The target is an aldolase from Rhodospirillales, and the sequence shown may be only one of its domains.

Target sequence: MTDAFREIEKSHEAKFKLDEERQFKAQSRCNRRLGAWAAERMGLAGSKAGDYAQALVLYNLDHPEPHAVIAKIESDFAAAGVQVGEREIIAHCERFRAEALEELLSVYPDPLDADHMQIGG

Starting binder, a 91-residue minibinder: EDDIPKTIIENIRQGRNPNEAFRAVREFIKSIRRELKKSKDSISKRETIELLKGLIIYLLEEEDENSDDDSEFYEFLIEELIFLLREIKRS

The predicted pose of the binder on its target:
């Protein structure tokens, strides 16, 4: 019983960490795609679009909460004269996040075990 | 040694096999985790953070320049590095 308790605790902890990792990576992928969308809406192209995407990624590294990125985009839209409000930005974020989560579930079954992905050939 | 992330990126680009590239990324992440466990020196941790940030920026630039043929790979690598960076900052 004592050893079984310890294994149950390890199993629950591992499952929780995997879910947290997938949620974080989905949000990261969402933020990158949201940045590309935002750059397009501001009329940025080529290197300028890339510069914006980089700046947004760096901003997100220091402000990991989703509302911070949304607020930054809203502020940047206002400065660029883009008439897109918070509600529309959130809607795009939710769409990108859902798409990213679906993709991550198919590619990241276990971040520490890449062998699972090769069996089907 | 300062260019380790750039060397990893070039090896991955030369491979062009998605499965080998993903495996190389996962092994790189495991290697970084091992180095952090061996070194609890805050100077080494800070240098690692700076290198990972630089690698993320470099990959974002490479993704934009290569536009379409490696985008899933760049997304995967960037996501793993951002997550690793988060873990390093919290440790």
């Amino acid at each position: 019983m004592t050893d079984a308790f310890r294994e149950i605790e390890k199993s629950h902890e591992a499952k929780f960490k995997l879910d947290e990792e997938r949620q974080f990576k989905a949000q990261s992928r969402c933020n990158r795609r949201l940045g590309a969308w935002a750059a397009e809406r501001m009329g940025l192209a080529g290197s300028k679009a890339g510069d914006y995407a980089q700046a947004l990624v760096l901003y997100n590294l220091d402000h990991p909460e989703p509302h911070a990125v949304i607020a930054k985009i809203e502020s940047d839209f206002a400065a660029a004269g883009v008439q897109v409000g918070e509600r529309e930005i959130i809607a795009h974020c939710e769409r990108f996040r859902a798409e990213a989560l679906e993709e991550l579930l198919s590619v990241y079954p276990d971040p520490l075990d890449a062998d699972h992905m090769q069996i089907g050939g | 040694e300062d260019d380790i992330p750039k060397t990893i990126i070039e090896n991955i680009r030369q491979g062009r096999n998605p499965n080998e590239a993903f495996r190389a990324v996962r092994e790189f992440i495991k290697s970084i985790r091992r180095e952090l466990k061996k070194s609890k020196d805050s100077i080494s941790k800070r240098e690692t953070i700076e290198l990972l940030k630089g690698l993320i920026i470099y990959l974002l630039e490479e993704e934009d320049e290569n536009s379409d043929d490696d985008s899933e790979f760049y997304e995967f690598l960037i996501e793993e590095l951002i997550f690793l960076l988060r873990e390093i900052k919290r440790s």

Every structure and every ranking described here is a prediction model's view of the interface, not a laboratory result.

The first variant put valine in place of Ile78, on the binder's helix 4. Ile78 made only slight contact with the target's Arg32. The variant ranked about level with the starting design, which stayed on as the template. Val78 kept the same light touch on Arg32. Both side chains are greasy and branched, so losing one carbon at a marginal contact probably changed little.

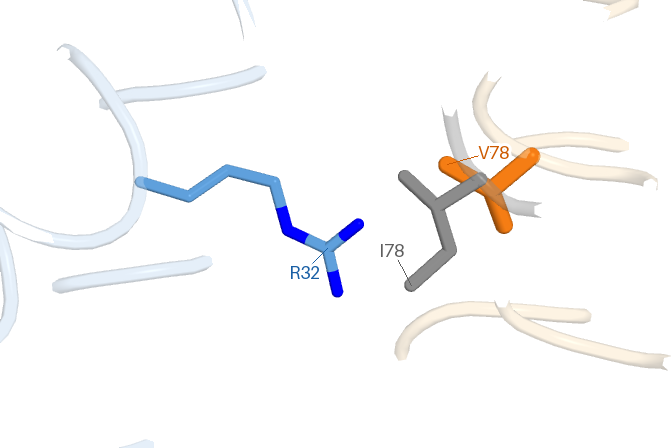
Close-up of valine in place of Ile78, with the old side chain in gray, the new one in orange and the target's Arg32 in blue. Each close-up shows one of several predicted models, with close polar atoms joined by dashes; a bond that most other predictions lack is treated as absent in the text.

Next came valine in place of Leu85, also on helix 4, where the leucine rested against the target's Leu61. This variant was predicted to boost binding, and it became the new template. Val85 still sat against Leu61, but the pose moved, and the binder's Arg86 and Arg90 both lost their salt bridges with the target's Glu20. A smaller side chain may have suited this greasy spot better, though the listed contacts do not explain the gain.

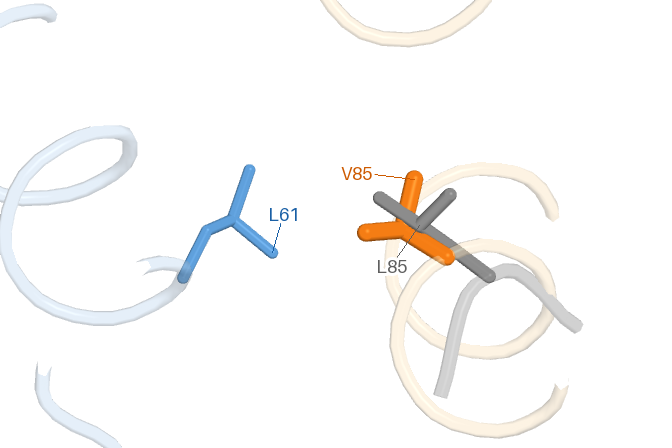
Close-up of valine in place of Leu85, with the target's Leu61.

On helix 2, aspartate took the place of Ser31, a residue with no lasting contact to the target. The predicted ranking hardly moved, and the template, with Val85, was kept. Asp31 did not reach the target either. Elsewhere, the binder's Glu80 gained a hydrogen bond to the target's Tyr108, and Arg90 regained its salt bridge with Glu20. A position this far from the partner probably has little direct say in binding.

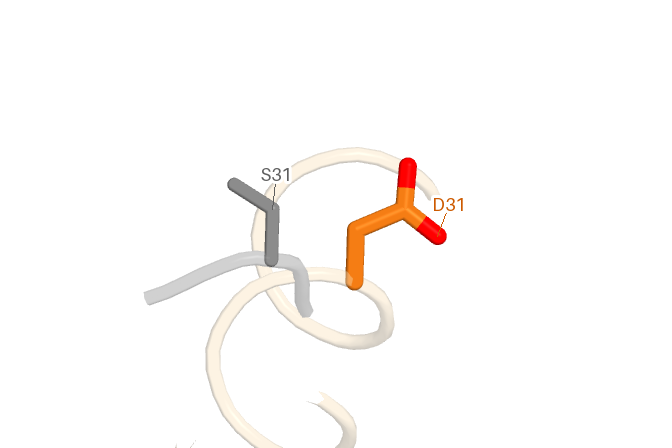
Close-up of aspartate in place of Ser31, where no target residue is close enough to be drawn.

Lysine then replaced Glu63 on helix 3, reversing the charge of a residue that formed a salt bridge with the target's Arg32. Even so, the variant ranked about the same as the template, which did not change. Lys63 made no steady contact, as expected of a positive side chain facing an arginine. In the shifted pose the binder's Glu75 formed a salt bridge with Arg32, Phe76 sat against Tyr108, and Glu79 lay along Arg29. Those new contacts may have made up for the lost one.

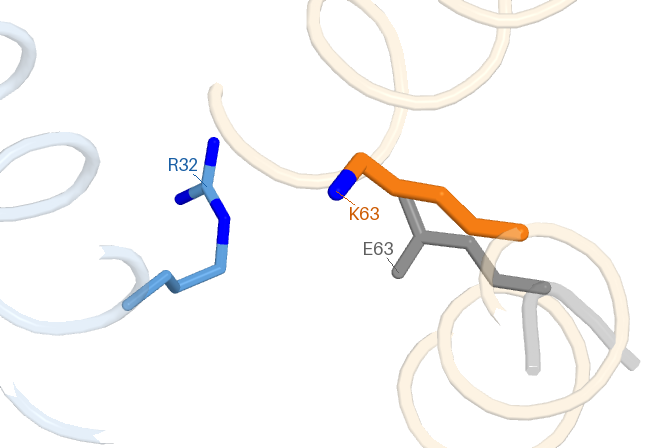
Close-up of lysine in place of Glu63, with the target's Arg32.

Glutamine in place of Glu61, on helix 3, removed a negative charge from a residue that only grazed the target's Gln54. In the computed ranking this was a tie, and the template stood. Gln61 grazed Gln54 just as the glutamate had, while the pose shifted and Arg90 regained its salt bridge with Glu20. The charge was probably of little use here, since its neighbor on the target is uncharged.

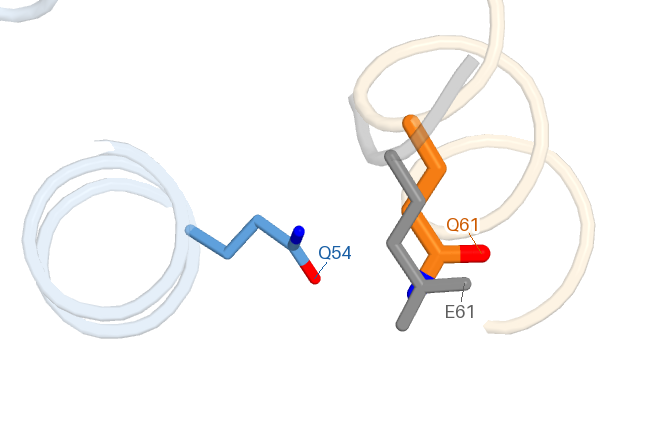
Close-up of glutamine in place of Glu61, with the target's Gln54.

The next replacement was arginine in place of Glu80, on helix 4. Glu80 formed a salt bridge with the target's Lys25, although it also lay near the target's Glu21, which carries the same charge. The variant ranked far worse, and the template was retained. Arg80 had only a faint contact with Pro111, and in the shifted pose the binder's Phe83 lost its packing against Glu21 and Lys25. A likely reason is that a positive side chain cannot pair with Lys25 and would tend to be repelled by it.

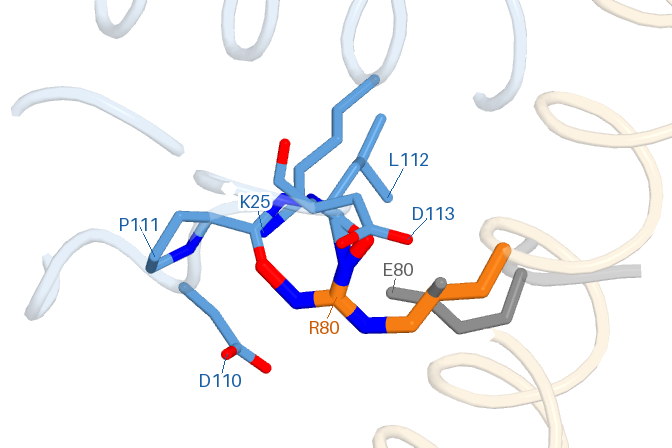
Close-up of arginine in place of Glu80, with the target's Lys25, Asp110, Pro111, Leu112 and Asp113.

One helical turn back, tyrosine was placed at Glu79, which held a salt bridge with the target's Arg29. This variant too was predicted to diminish binding by a wide margin, so the template did not change. Tyr79 was far from idle: it lay against Lys25, Ser28, Arg29 and Arg32. The pose shifted, Phe76 met Tyr108 and Arg90 met Glu20, but Phe83 lost its contact with Lys25. More contact did not mean a better rank, perhaps because tyrosine has no negative charge to offer these basic residues.

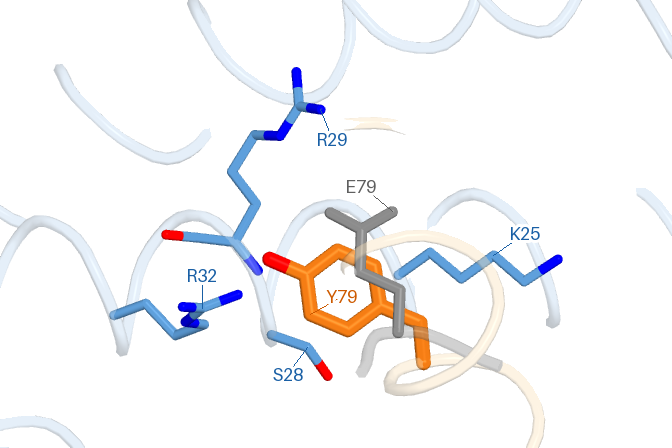
Close-up of tyrosine in place of Glu79, with the target's Lys25, Ser28, Arg29 and Arg32.

Valine in place of Ile8 tested helix 1, at a residue with no lasting contact to the target. The variant ranked on a par with the template, which was kept. Val8 made no contact of its own, though the pose shifted and the salt bridge between Arg90 and Glu20 returned. Exchanging one greasy side chain for a slightly smaller one, away from the partner, was probably too mild to matter.

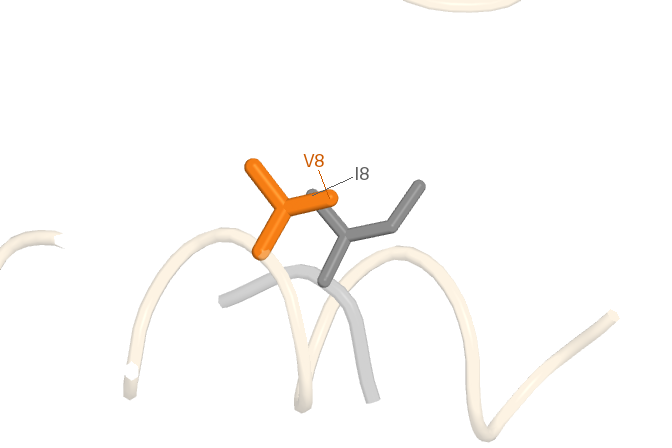
Close-up of valine in place of Ile8, where no target residue is close enough to be drawn.

Back on helix 2, asparagine replaced the binder's Arg33, which had no steady contact with the target. Despite that, the variant ranked worse, and the template held. Asn33 was equally detached, and the shifted pose even gained contacts: Glu79 against Arg29, and Arg90 with Glu20. Nothing in the contacts accounts for the drop.

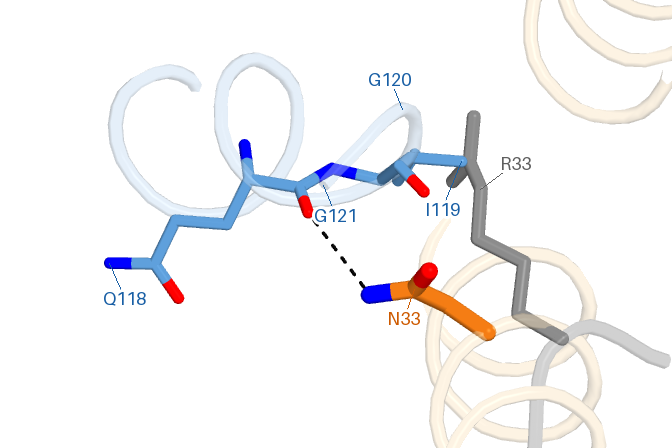
Close-up of asparagine in place of the binder's Arg33, with the target's Gln118, Ile119, Gly120 and Gly121.

Leucine in place of Phe83, on helix 4, took away an aromatic ring that lay against the target's Glu21, Phe24 and Lys25. The predicted ranking was about the same, and the template remained. Leu83 kept its contact with Glu21 and Phe24 but not with Lys25, while Glu79 settled against Arg29 in a shifted pose. Leucine is greasy enough to cover Phe24, which may be why the ring could be spared.

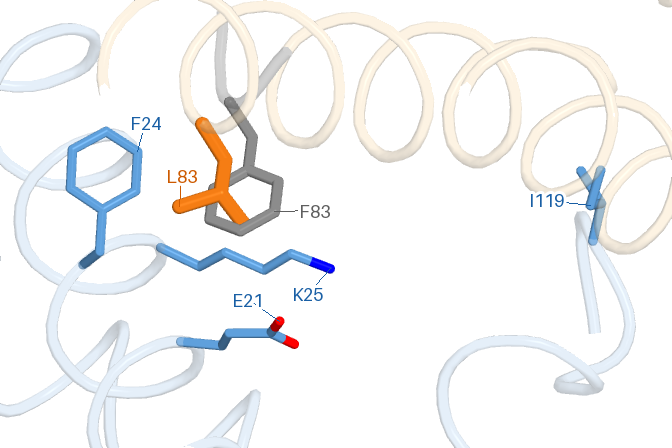
Close-up of leucine in place of Phe83, with the target's Glu21, Phe24, Lys25 and Ile119.

Position 61 on helix 3 came up again, this time with leucine in place of Glu61, whose contact with Gln54 was slight. The model placed this variant level with the template, so nothing was carried forward. Leu61 touched Gln54 no more firmly, and Phe76 gained packing against Tyr108. Neither the neutral glutamine nor this greasy side chain shifted the ranking, which suggests a position at the edge of the interface.

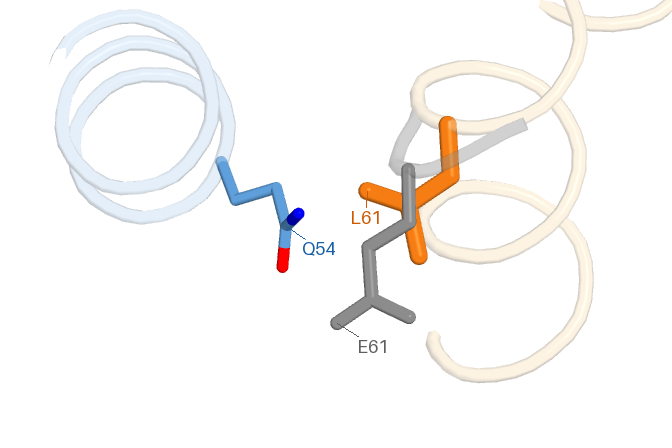
Close-up of leucine in place of Glu61, with the target's Gln54.

Glutamate in place of Asp64, also on helix 3, kept the charge and lengthened the side chain. Asp64 had brushed the target's Gly50. The variant ranked about the same, and the template went on unchanged. Glu64 brushed Gln54 as well as Gly50 in a shifted pose. Neither of those residues carries a charge, so a longer acid probably had little to gain.

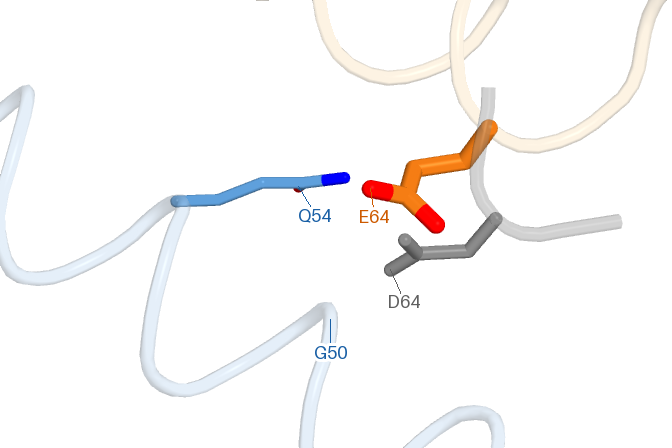
Close-up of glutamate in place of Asp64, with the target's Gly50 and Gln54.

Aspartate in place of Glu79 returned to the helix 4 position that had held a salt bridge with Arg29, now keeping the charge on a shorter side chain. This variant ranked better and became the new template, carrying Val85 and Asp79. Asp79 formed salt bridges with both Arg29 and Arg32 and also lay against Lys25. The pose shifted, Glu75 formed a salt bridge with Arg32, and Phe76 packed against Val107 and Tyr108. The shorter acid probably suited this basic cluster, where the uncharged tyrosine had not.

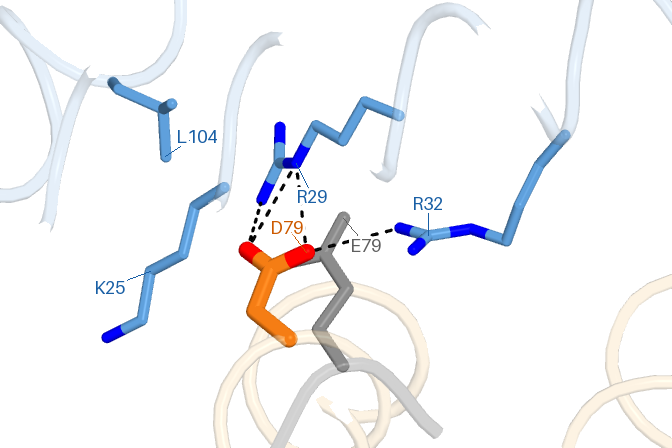
Close-up of aspartate in place of Glu79, with the target's Lys25, Arg29, Arg32 and Leu104.

Glutamate then replaced Ile82, a helix 4 residue set against the target's Phe24 and Leu61. The variant was predicted to diminish binding, and the template stayed. Glu82 still lay against both residues and added a salt bridge with Arg32. However, Lys53 lost its contact with Leu61, Glu75 its salt bridge with Arg29, and Phe76 its packing on Val107. A charge pressed against greasy neighbors is a likely cost, one that the new salt bridge did not repay.

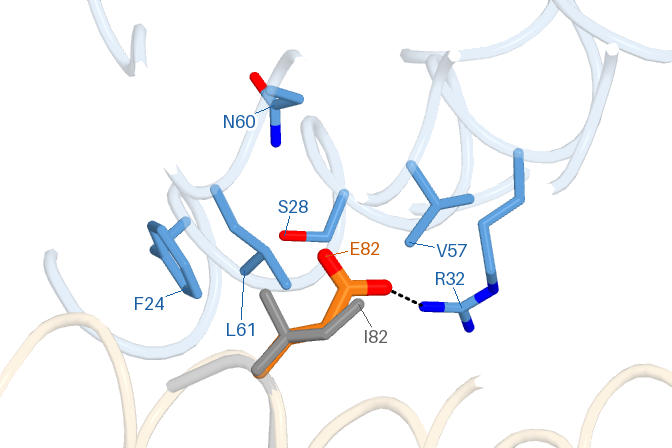
Close-up of glutamate in place of Ile82, with the target's Phe24, Ser28, Arg32, Val57, Asn60 and Leu61.

Arginine in place of Lys89, near the end of helix 4, exchanged one positive side chain for another. Lys89 formed a salt bridge with the target's Asp62 and a hydrogen bond to the backbone of Leu61. The predicted ranking was about even, and the template was not replaced. Arg89 made the same two contacts, as its matching charge would suggest.

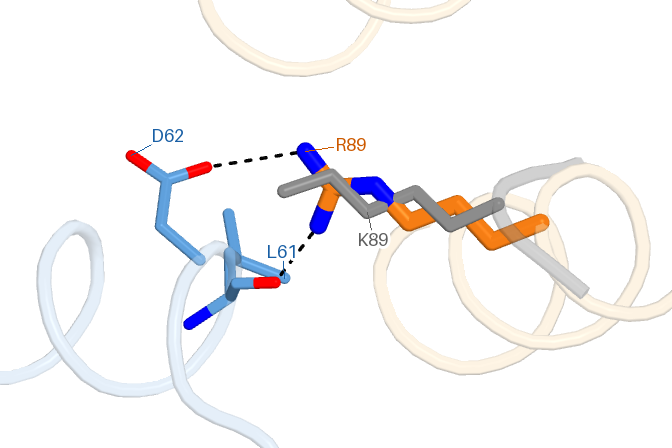
Close-up of arginine in place of Lys89, with the target's Leu61 and Asp62.

Phenylalanine in place of the binder's Arg33 revisited the helix 2 position that lacks steady target contact. This variant ranked worse, leaving the template as it was. Phe33 made no steady contact either, while Glu75 lost its salt bridge with Arg29 and Glu80 its hydrogen bond to Tyr108. Those losses may have contributed, but how a residue so detached brings them about is not clear from the contacts.

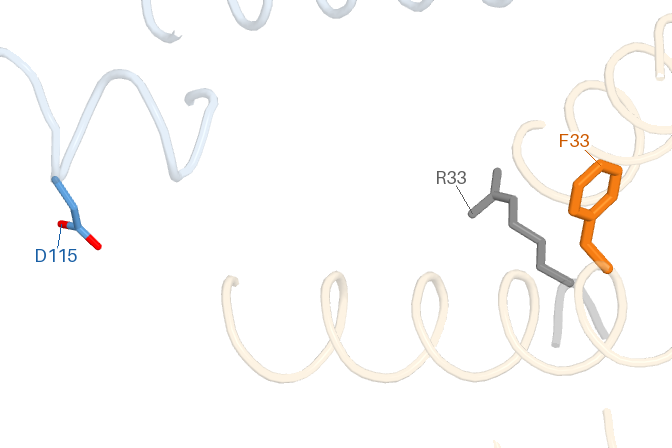
Close-up of phenylalanine in place of the binder's Arg33, with the target's Asp115.

Histidine in place of Lys89 made a larger change at the position that had accepted arginine. Lys89 still held its salt bridge with Asp62 and its hydrogen bond to the backbone of Leu61. The variant ranked about the same, so the template stood. His89 lost both bonds and only skimmed Leu61 in a shifted pose. Those polar contacts therefore seem to add little to the predicted ranking.

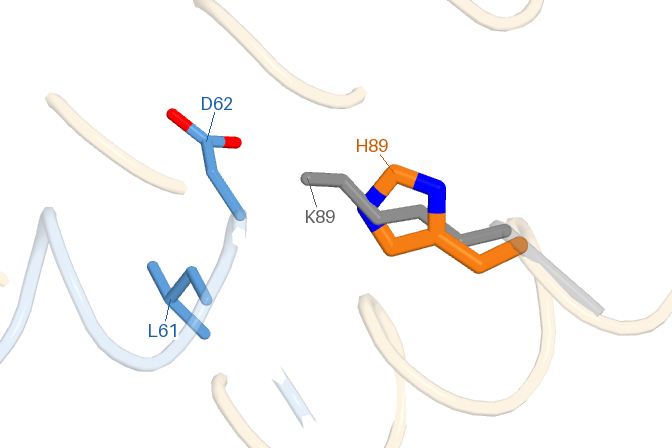
Close-up of histidine in place of Lys89, with the target's Leu61 and Asp62.

The best design overall was thus the template with valine at 85 and aspartate at 79. It ranked far better than the starting design, and its interface was predicted with confidence.

Final binder: EDDIPKTIIENIRQGRNPNEAFRAVREFIKSIRRELKKSKDSISKRETIELLKGLIIYLLEEEDENSDDDSEFYEFLIDELIFLVREIKRS

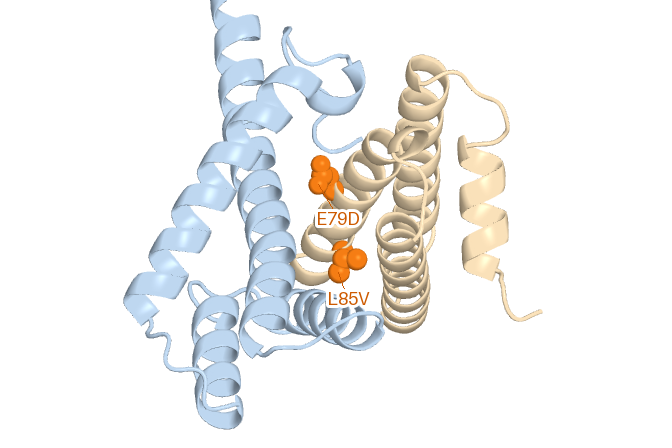
The whole final complex, with the target in pale blue, the binder in pale orange and the side chains that differ from the start as orange spheres.

For this target, the predictions favor a binder whose helix 4 carries most of the interface, with helix 3 in support. The target offers a basic cluster, Lys25, Arg29, Arg32 and Arg33, beside greasy ground around Phe24, Leu58 and Leu61.

Facing the basic cluster, acids are favored. Position 79 did best with a short one, aspartate, and position 80 should not be made positive. Glu75 bridged the arginines in the final model, though it was never varied. An aromatic ring at 79 is best avoided, however many contacts it makes.

Against the greasy ground, position 82 should stay greasy and uncharged. Position 85 favored valine over leucine, and position 83 accepted phenylalanine or leucine. Ile57, Leu60 and Phe76 also packed there or nearby, but they were not tested.

Positions 8, 31, 61, 64, 78 and 89 tolerated the changes tried, as did 63, where other contacts may have compensated. The binder's Arg33 is best left alone: both replacements ranked worse, for reasons the contacts do not settle.